The target is the GrpE protein from Clostridia, possibly just one domain of it, and the binder is a 63-residue minibinder.

Target sequence: MEEMKTAAAEKKVNTEAPKTAAKTDNDKKKVKKPETEIAELTKKLAAKTAECEECSDRYKRMMAEYDNFRKRSAKEKEGVWADAYSDCIAHLLPILDNLERASQSKNVEAVTKGLEMTVKAFDDAMEKMGVKEIECKTFDPNLHNAVMHVEDEQYGDGEIVEVFQKGYCKGDKVIRYAMVKVAN

Starting design: MSEYRKGFIELLELAEALEAAIQAFLKELEDEDDPESKRLKKFFEELGEELYEVQQAIEEKLA

Here is the predicted structure of the unmutated complex.
């Protein structure tokens, strides 16, 4: 038997206004009083009308549920791809970290200038992709991971005093938390 | 999906540009024998290996 996609049975239900009339014609031959026949036909019409309304309401609810499911599924797919994209960026970030550390150290003269240009090109590409460095001024647990804490009167409460690893975000999504040292 | 395909292509282009830069650095260092140059060669070789793994992951998304 074919699935609910075939309209054969449902098609007859959805278009069945004439079908009730055919059954009623047969019953006319048996009724002697017109008032009784009209009462029976009126009752059958009301019952069929109620059935049609119920069927129509179920159809409308099913279509609304399908539409809601379709929209939700598309949004969930977008989230999966956004996560995968962010994961790939997160795997590139250690490479940037290493290039930046090397560029800030004393380098062999042969590569010093090229290394600086490479780090800048990487930074420019990240910015073009909408990937931004997380600011590290005041500790925010949604943006920073406090891996070390110190007490120092020179700094305010919750002030970030050192950045051990840069953090990055794209829009509202944090790709990597900054690893920081927090005062007080 | 197709919006993110363009983004993955851009990431792959970045990874390829980084690989080219690493290979250029290795070439600049290929005849240098001092200890700092040897350490830097190893640094770039290891960085290139990590980059290759990221490139493979990006290519899988584009396949």
């Amino acid at each position: 038997m074919e699935e609910m996609k075939t309209a054969a049975a449902e098609k007859k239900v959805n278009t069945e206004a004439p079908k009730t009339a055919a059954k009623t014609d047969n019953d006319k031959k048996k009724v002697k009083k017109p008032e009784t026949e009209i009462a029976e036909l009126t009752k059958k019409l009301a019952a069929k009308t109620a059935e049609c309304e119920e069927c129509s309401d179920r159809y409308k609810r099913m279509m609304a549920e399908y539409d809601n499911f379709r929209k939700r599924s598309a949004k969930e797919k977008e989230g999966v791809w956004a996560d995968a994209y962010s994961d790939c960026i997160a795997h590139l970030l250690p490479i940037l970290d290493n290039l930046e550390r090397a560029s800030q150290s004393k380098n062999v003269e042969a590569v010093t200038k090229g290394l600086e240009m490479t780090v800048k090109a990487f930074d420019d590409a990240m910015e073009k992709m909408g990937v931004k460095e997380i600011e590290c001024k005041t500790f925010d647990p949604n943006l920073h991971n406090a891996v070390m804490h110190v007490e120092d009167e020179q700094y305010g409460d919750g002030e970030i005093v050192e950045v051990f690893q840069k953090g990055y975000c794209k829009g509202d999504k944090v790709i990597r938390y900054a690893m920081v040292k927090v005062a007080n | 999906m197709s919006e993110y395909r363009k983004g993955f292509i851009e990431l792959l282009e970045l990874a390829e540009a980084l690989e080219a830069a690493i290979q250029a650095f290795l070439k600049e260092l290929e005849d240098e024998d001092d200890p700092e140059s040897k350490r830097l060669k190893k640094f770039f070789e290891e960085l290139g290996e990590e980059l290759y793994e990221v490139q493979q992951a990006i290519e899988e998304k584009l396949a």

The design lays two helices against a mostly helical, largely nonpolar surface. Binder Y4 and F8 sit around the target's W81 and Y85, while binder F25, L29 and L40 meet the region around target V108 and V111. All structures and outcomes here are computed, not measured. Each variant is built on the baseline, the best design so far, and compared with it.

Binder E28, in the first helix, grazes the target's A110 and V111, and L51, in the second, rests on its I95. Is E28V/L51V predicted to raise affinity, lower it or leave it alone?

Result: Predicted affinity falls sharply, and no reliable pose emerges. The shorter valine at 51 may fail to reach target I95, though either swap could be responsible.

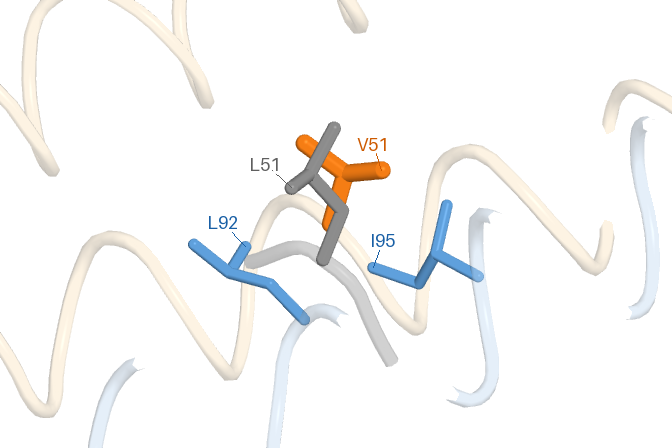
L51V near target L92 and I95, with the old side chain gray, the new one orange and target residues blue. In every panel, a dashed line is a polar contact in that particular model; the discussion ignores those that don't recur across predictions.

Binder E3 lies near the like-charged target E78, and F8 nestles among the target's W81, A84, Y85 and C88. Is it true that E3S/F8A would impair predicted recognition?

Result: True, and severely, with no dependable placement for the binder. Removing a repulsion should help, so losing the phenylalanine ring is the likelier cause.

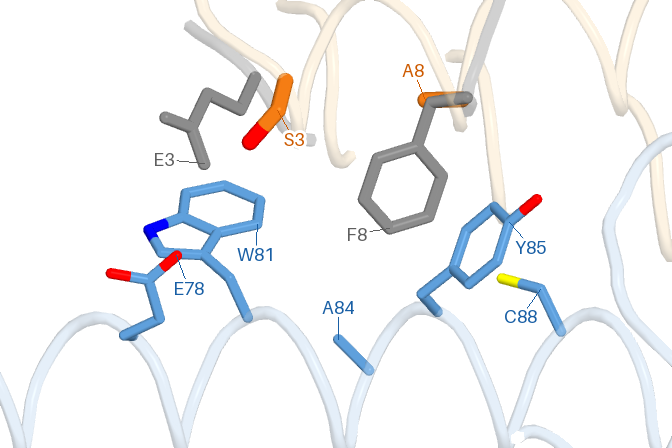
F8A and E3S, laid onto the baseline's pose, with target E78, W81, A84, Y85 and C88.

Binder L29 touches target V111, L40 touches V108, F43 covers N98 and A102, and K61 leans on W81. Which is expected to bind more tightly, L29N/L40A/F43Q/K61E or the baseline?

Result: The baseline, by a wide margin. The variant's position is uncertain, plausibly because so much nonpolar surface disappears at once.

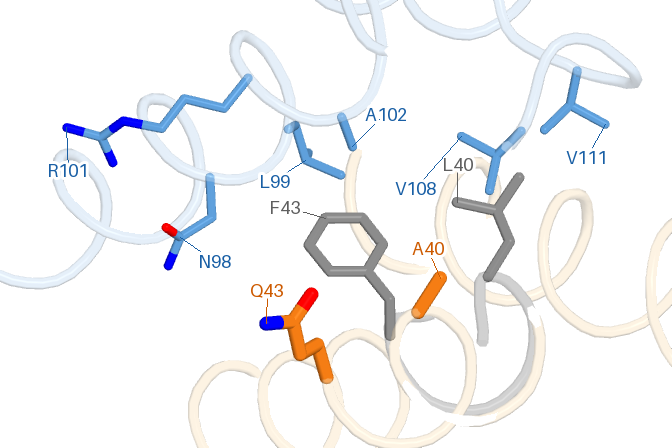
F43Q and L40A with target N98, A102, V108 and V111.

Binder F8 lies against the target's W81 and Y85, and F43 against its N98 and A102. Could F8E/F43Y cost the binder some of its modelled grip?

Result: Yes, much of it, and no convincing pose remains. Tyrosine keeps a ring at 43, so suspicion falls mainly on the charge placed in the nonpolar site at 8.

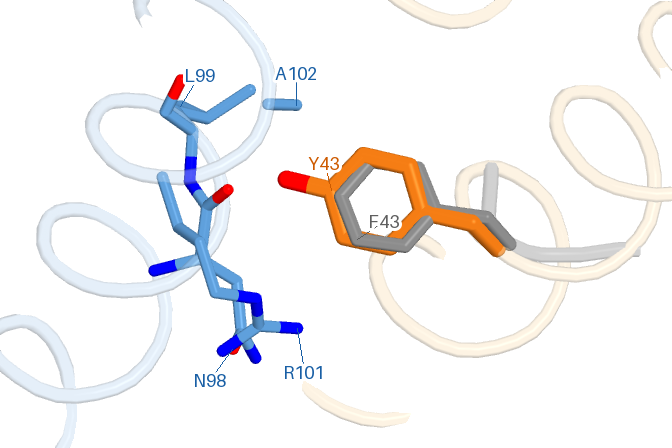
F43Y, laid onto the baseline's pose, with target N98, L99, R101 and A102.

Binder F8 sits by target W81 and Y85, E10 brushes M129, L14 meets F122, A125 and M129, and L47 meets I95, N98 and L99. Should F8Y/E10Q/L14H/L47A be classed as enhancing, reducing or neutral for predicted affinity?

Result: Strongly reducing, and the complex cannot be modelled with confidence. Polar groups at 8 and 14 and a smaller side chain at 47 could each spoil nonpolar packing.

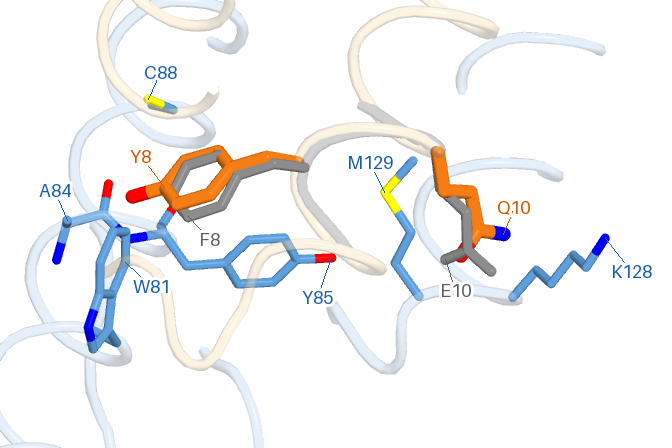
F8Y and E10Q, laid onto the baseline's pose, with target W81, Y85, C88 and M129.

Binder Y4 lies against the target's E78, W81, A82 and Y85, while R5 has no lasting contact. Does the claim hold that Y4W/R5I would harm predicted recognition?

Result: No, predicted recognition improves, and both swaps enter the baseline. W4 keeps the tyrosine's partners and adds a hydrogen bond to target E78. I5 just reaches target W81, and binder K61 gains contact with target C88. Tryptophan's broad ring and NH donor probably suit this aromatic patch with an acidic edge, although the swaps are not tested separately.

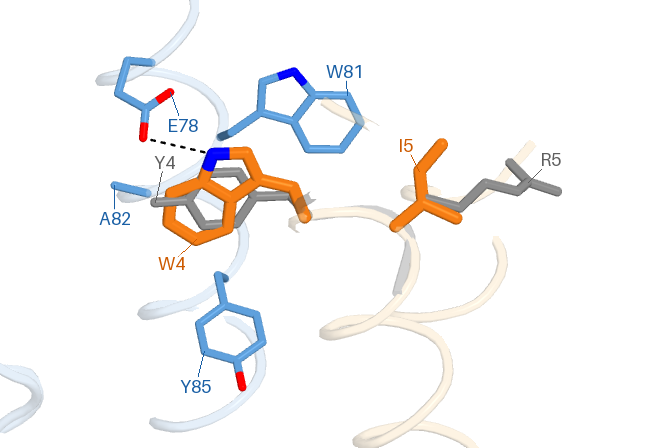
Y4W and R5I with target E78, W81, A82 and Y85.

Binder E28 skims target A110 and V111, and L40 rests on target V108. Between E28Q/L40K and the baseline, which has the tighter computed binding?

Result: The baseline, by far. K40 hydrogen-bonds to target N107 but gives up V108, and Q28 only grazes V111. Binder F25 and K61 also lose target T118 and C88, respectively. An exposed hydrogen bond may be poor payment for lost nonpolar packing.

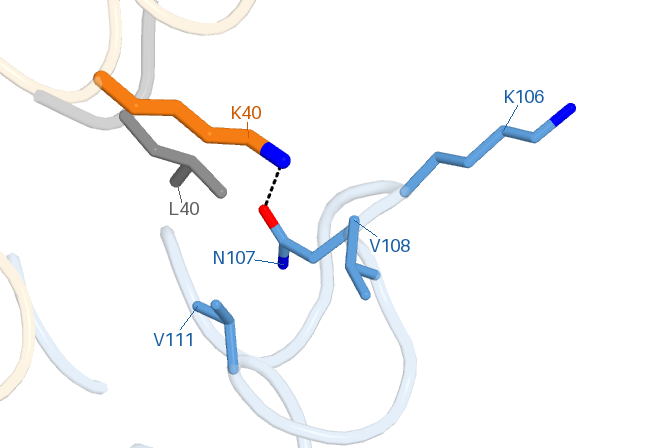
L40K with target K106, N107, V108 and V111.

Binder E28 lightly touches target A110 and V111, and F43 lies over target N98 and A102. Might E28I/F43G loosen the predicted hold?

Result: Yes, greatly. I28 settles against target V111, but G43 keeps no steady contact. Glycine removes the ring and tends to destabilize helices, which probably outweighs the added packing.

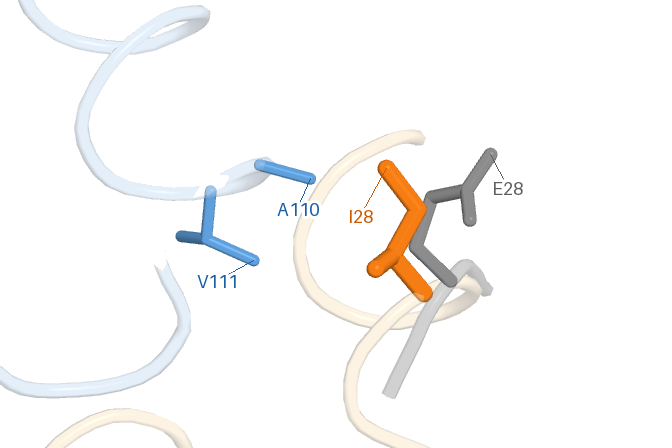
E28I with target A110 and V111.

Binder E19 and A57 make no lasting contact, E36 by now only brushes target V108, and E50 skims target I95 and N98. Does E19Q/E36D/E50A/A57M enhance, reduce or preserve predicted affinity?

Result: It enhances predicted affinity, and all four swaps are carried forward. M57 reaches target C88 and H91. Q19 stays clear of the target, D36 brushes V108 and A50 grazes I95. Binder L29 gains target V108, while K61 loses target C88. The long, flexible methionine plausibly extends the nonpolar interface, but removing acidic side chains could also contribute.

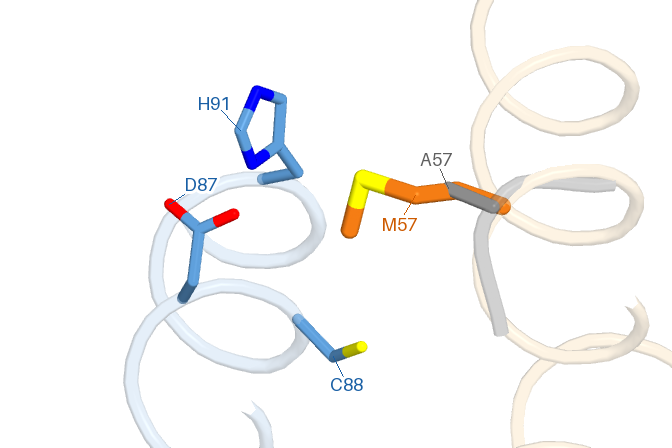
A57M with target D87, C88 and H91.

Binder A15, A21 and E28 make glancing contact with target L92, T118 and A110/V111, respectively, and F43 covers target N98 and A102. True or false: would A15L/A21L/E28S/F43L impair modelled recognition?

Result: True, and heavily. Binder L15, L21 and A50 now press on target L92, T118 and I95, respectively, but S28 loses contact and L43 only grazes A102. Leucine may be a poor substitute for the flat ring, or the enlarged side chains may crowd the interface.

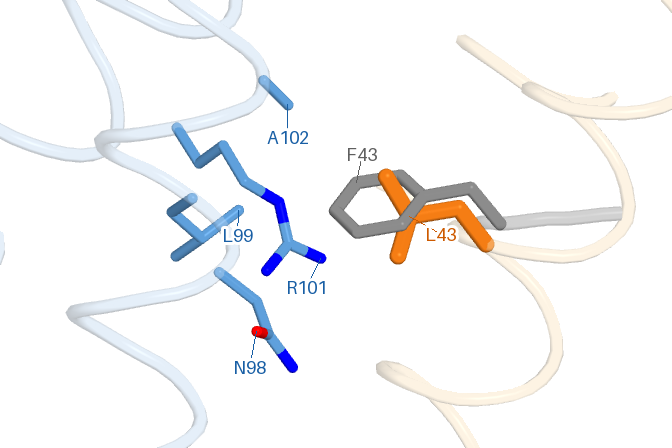
F43L with target N98, L99, R101 and A102.

Binder G7 just touches target Y85, and Q56 has no steady partner. Which is predicted to bind more tightly, G7A/Q56A or the baseline?

Result: Neither, as they look about equivalent, so the baseline stays. A7 rests on target Y85, A56 makes no lasting contact, and binder F8 loses target C88. The small gain and loss may cancel.

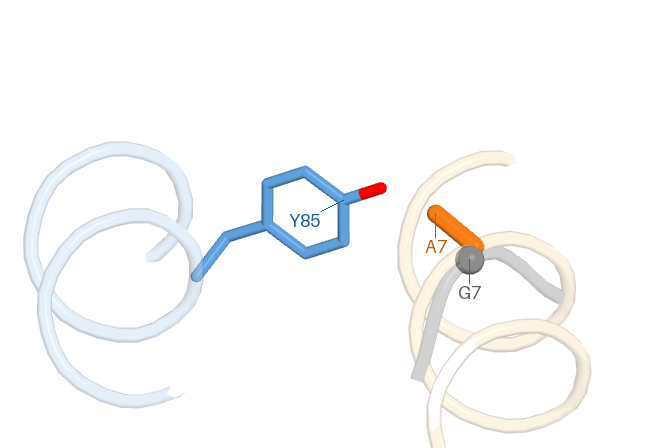
G7A with target Y85.

Binder F25 lies on target V111, G114 and L115, and L51 on target I95, while D36 and R39 brush target V108 and K106. Could F25T/D36L/R39Y/L51W weaken the computed grip?

Result: Yes, drastically, leaving no trustworthy pose. Threonine may leave a gap at 25, and tryptophan may be too bulky at 51. With the earlier valine, this hints at a size requirement at 51, though neither is tested alone.

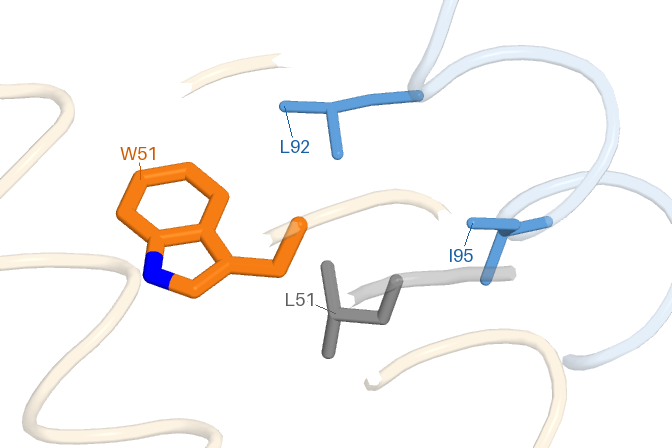
L51W with target L92 and I95.

Binder L11 meets target Y85, I89 and M129, and F43 meets target N98 and A102. Is L11I/F43E expected to be affinity-enhancing, affinity-reducing or neutral?

Result: Affinity-reducing in the prediction, plainly but less severely than the earlier losses. E43 has no steady contact, and I11 trades target M129 for C88. Binder E10 picks up target M129, L14 loses target A125, and K61 moves from target A84 to C88. Losing the phenylalanine's packing is a likely cost, perhaps compounded by the rearrangement around 11.

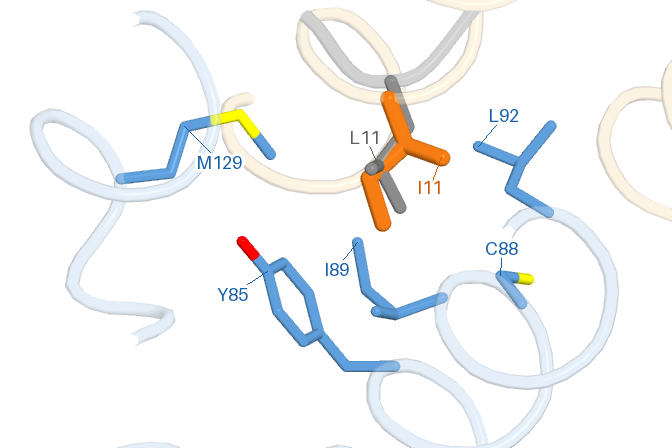
L11I with target Y85, C88, I89, L92 and M129.

Binder L18 rests on target F122, and I58 on target C88. Is it fair to say L18I/I58N would impair predicted recognition?

Result: Yes, badly, and the pose shifts. I18 still meets target F122, but N58 moves to I89. Binder F8 now touches target K170 and I175, and I9 also touches I175. Binder W4 loses its hydrogen bond to target E78, while L11 and L14 lose target M129 and F122. A polar residue at 58 or altered branching at 18 may unseat the helices.

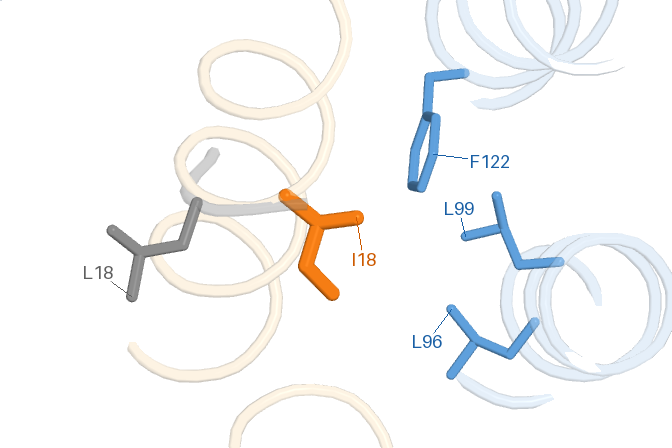
L18I, with the old binder laid onto the new pose, near target L96, L99 and F122.

Binder G7 grazes target Y85, L18 meets F122, F25 covers V111, G114 and L115, and I58 meets C88. Does G7D/L18Y/F25L/I58T or the baseline bind more tightly in the model?

Result: The baseline, by a large margin. Y18 lies against target L99, T118 and F122 and hydrogen-bonds to the backbone of the latter two. D7 meets target Y85, L25 keeps the old partners, and T58 only skims C88. Nearby contacts reshuffle, with binder F8 losing target C88 and L11 losing target M129. The contacts do not clearly explain so large a drop, though position 58 again turns polar.

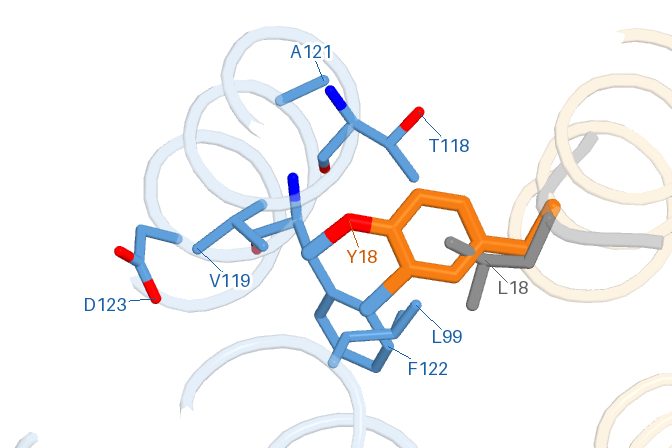
L18Y with target L99, T118 and F122.

Binder W4 hydrogen-bonds to target E78 and lies against E78, W81, A82 and Y85, while A21 grazes target T118. Could W4L/A21S cost some predicted grip?

Result: Yes, a great deal. L4 retains only target W81, and S21 still grazes T118. Since the contacts at 21 hardly change, losing the large ring and its hydrogen bond is the likelier explanation.

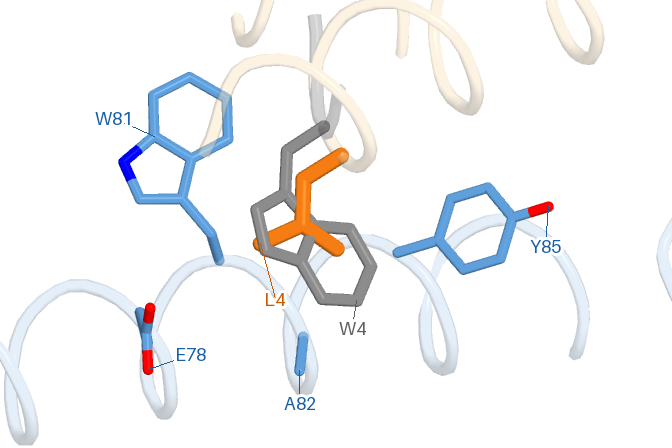
W4L with target E78, W81, A82 and Y85.

The best design overall carries Y4W/R5I/E19Q/E36D/E50A/A57M. It is predicted to bind better than the start, with a confidently modelled interface.

Final design: MSEWIKGFIELLELAEALQAAIQAFLKELEDEDDPDSKRLKKFFEELGEALYEVQQMIEEKLA

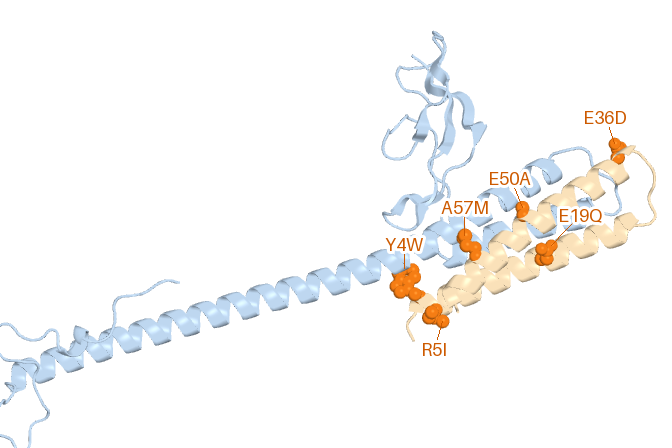
The final complex, with the target pale blue, the binder pale orange and side chains that differ from the start as orange spheres.

The predictions favor a long nonpolar face with well-placed aromatic rings, although every variant combines swaps, so individual preferences remain inferences. At one end, they favor tryptophan at binder position 4, bonded to target E78, and phenylalanine at 8, beside target W81 and Y85. Binder I5, M57 and I58 add nonpolar cover around target W81, C88 and H91.

Through the middle, the favored design keeps leucines at 11, 14, 18, 47 and 51, facing target I89, I95, L99, F122 and M129. At the far end, it keeps F25, L29, L40 and F44 against target V108, V111 and L115, with F43 over target N98 and A102.

The predictions argue against shrinking these side chains or making them polar or charged, especially at 8, 43 and 58. Extra contacts or hydrogen bonds do not rescue the variants that give up existing packing, while both improvements add contacts and leave the nonpolar core intact.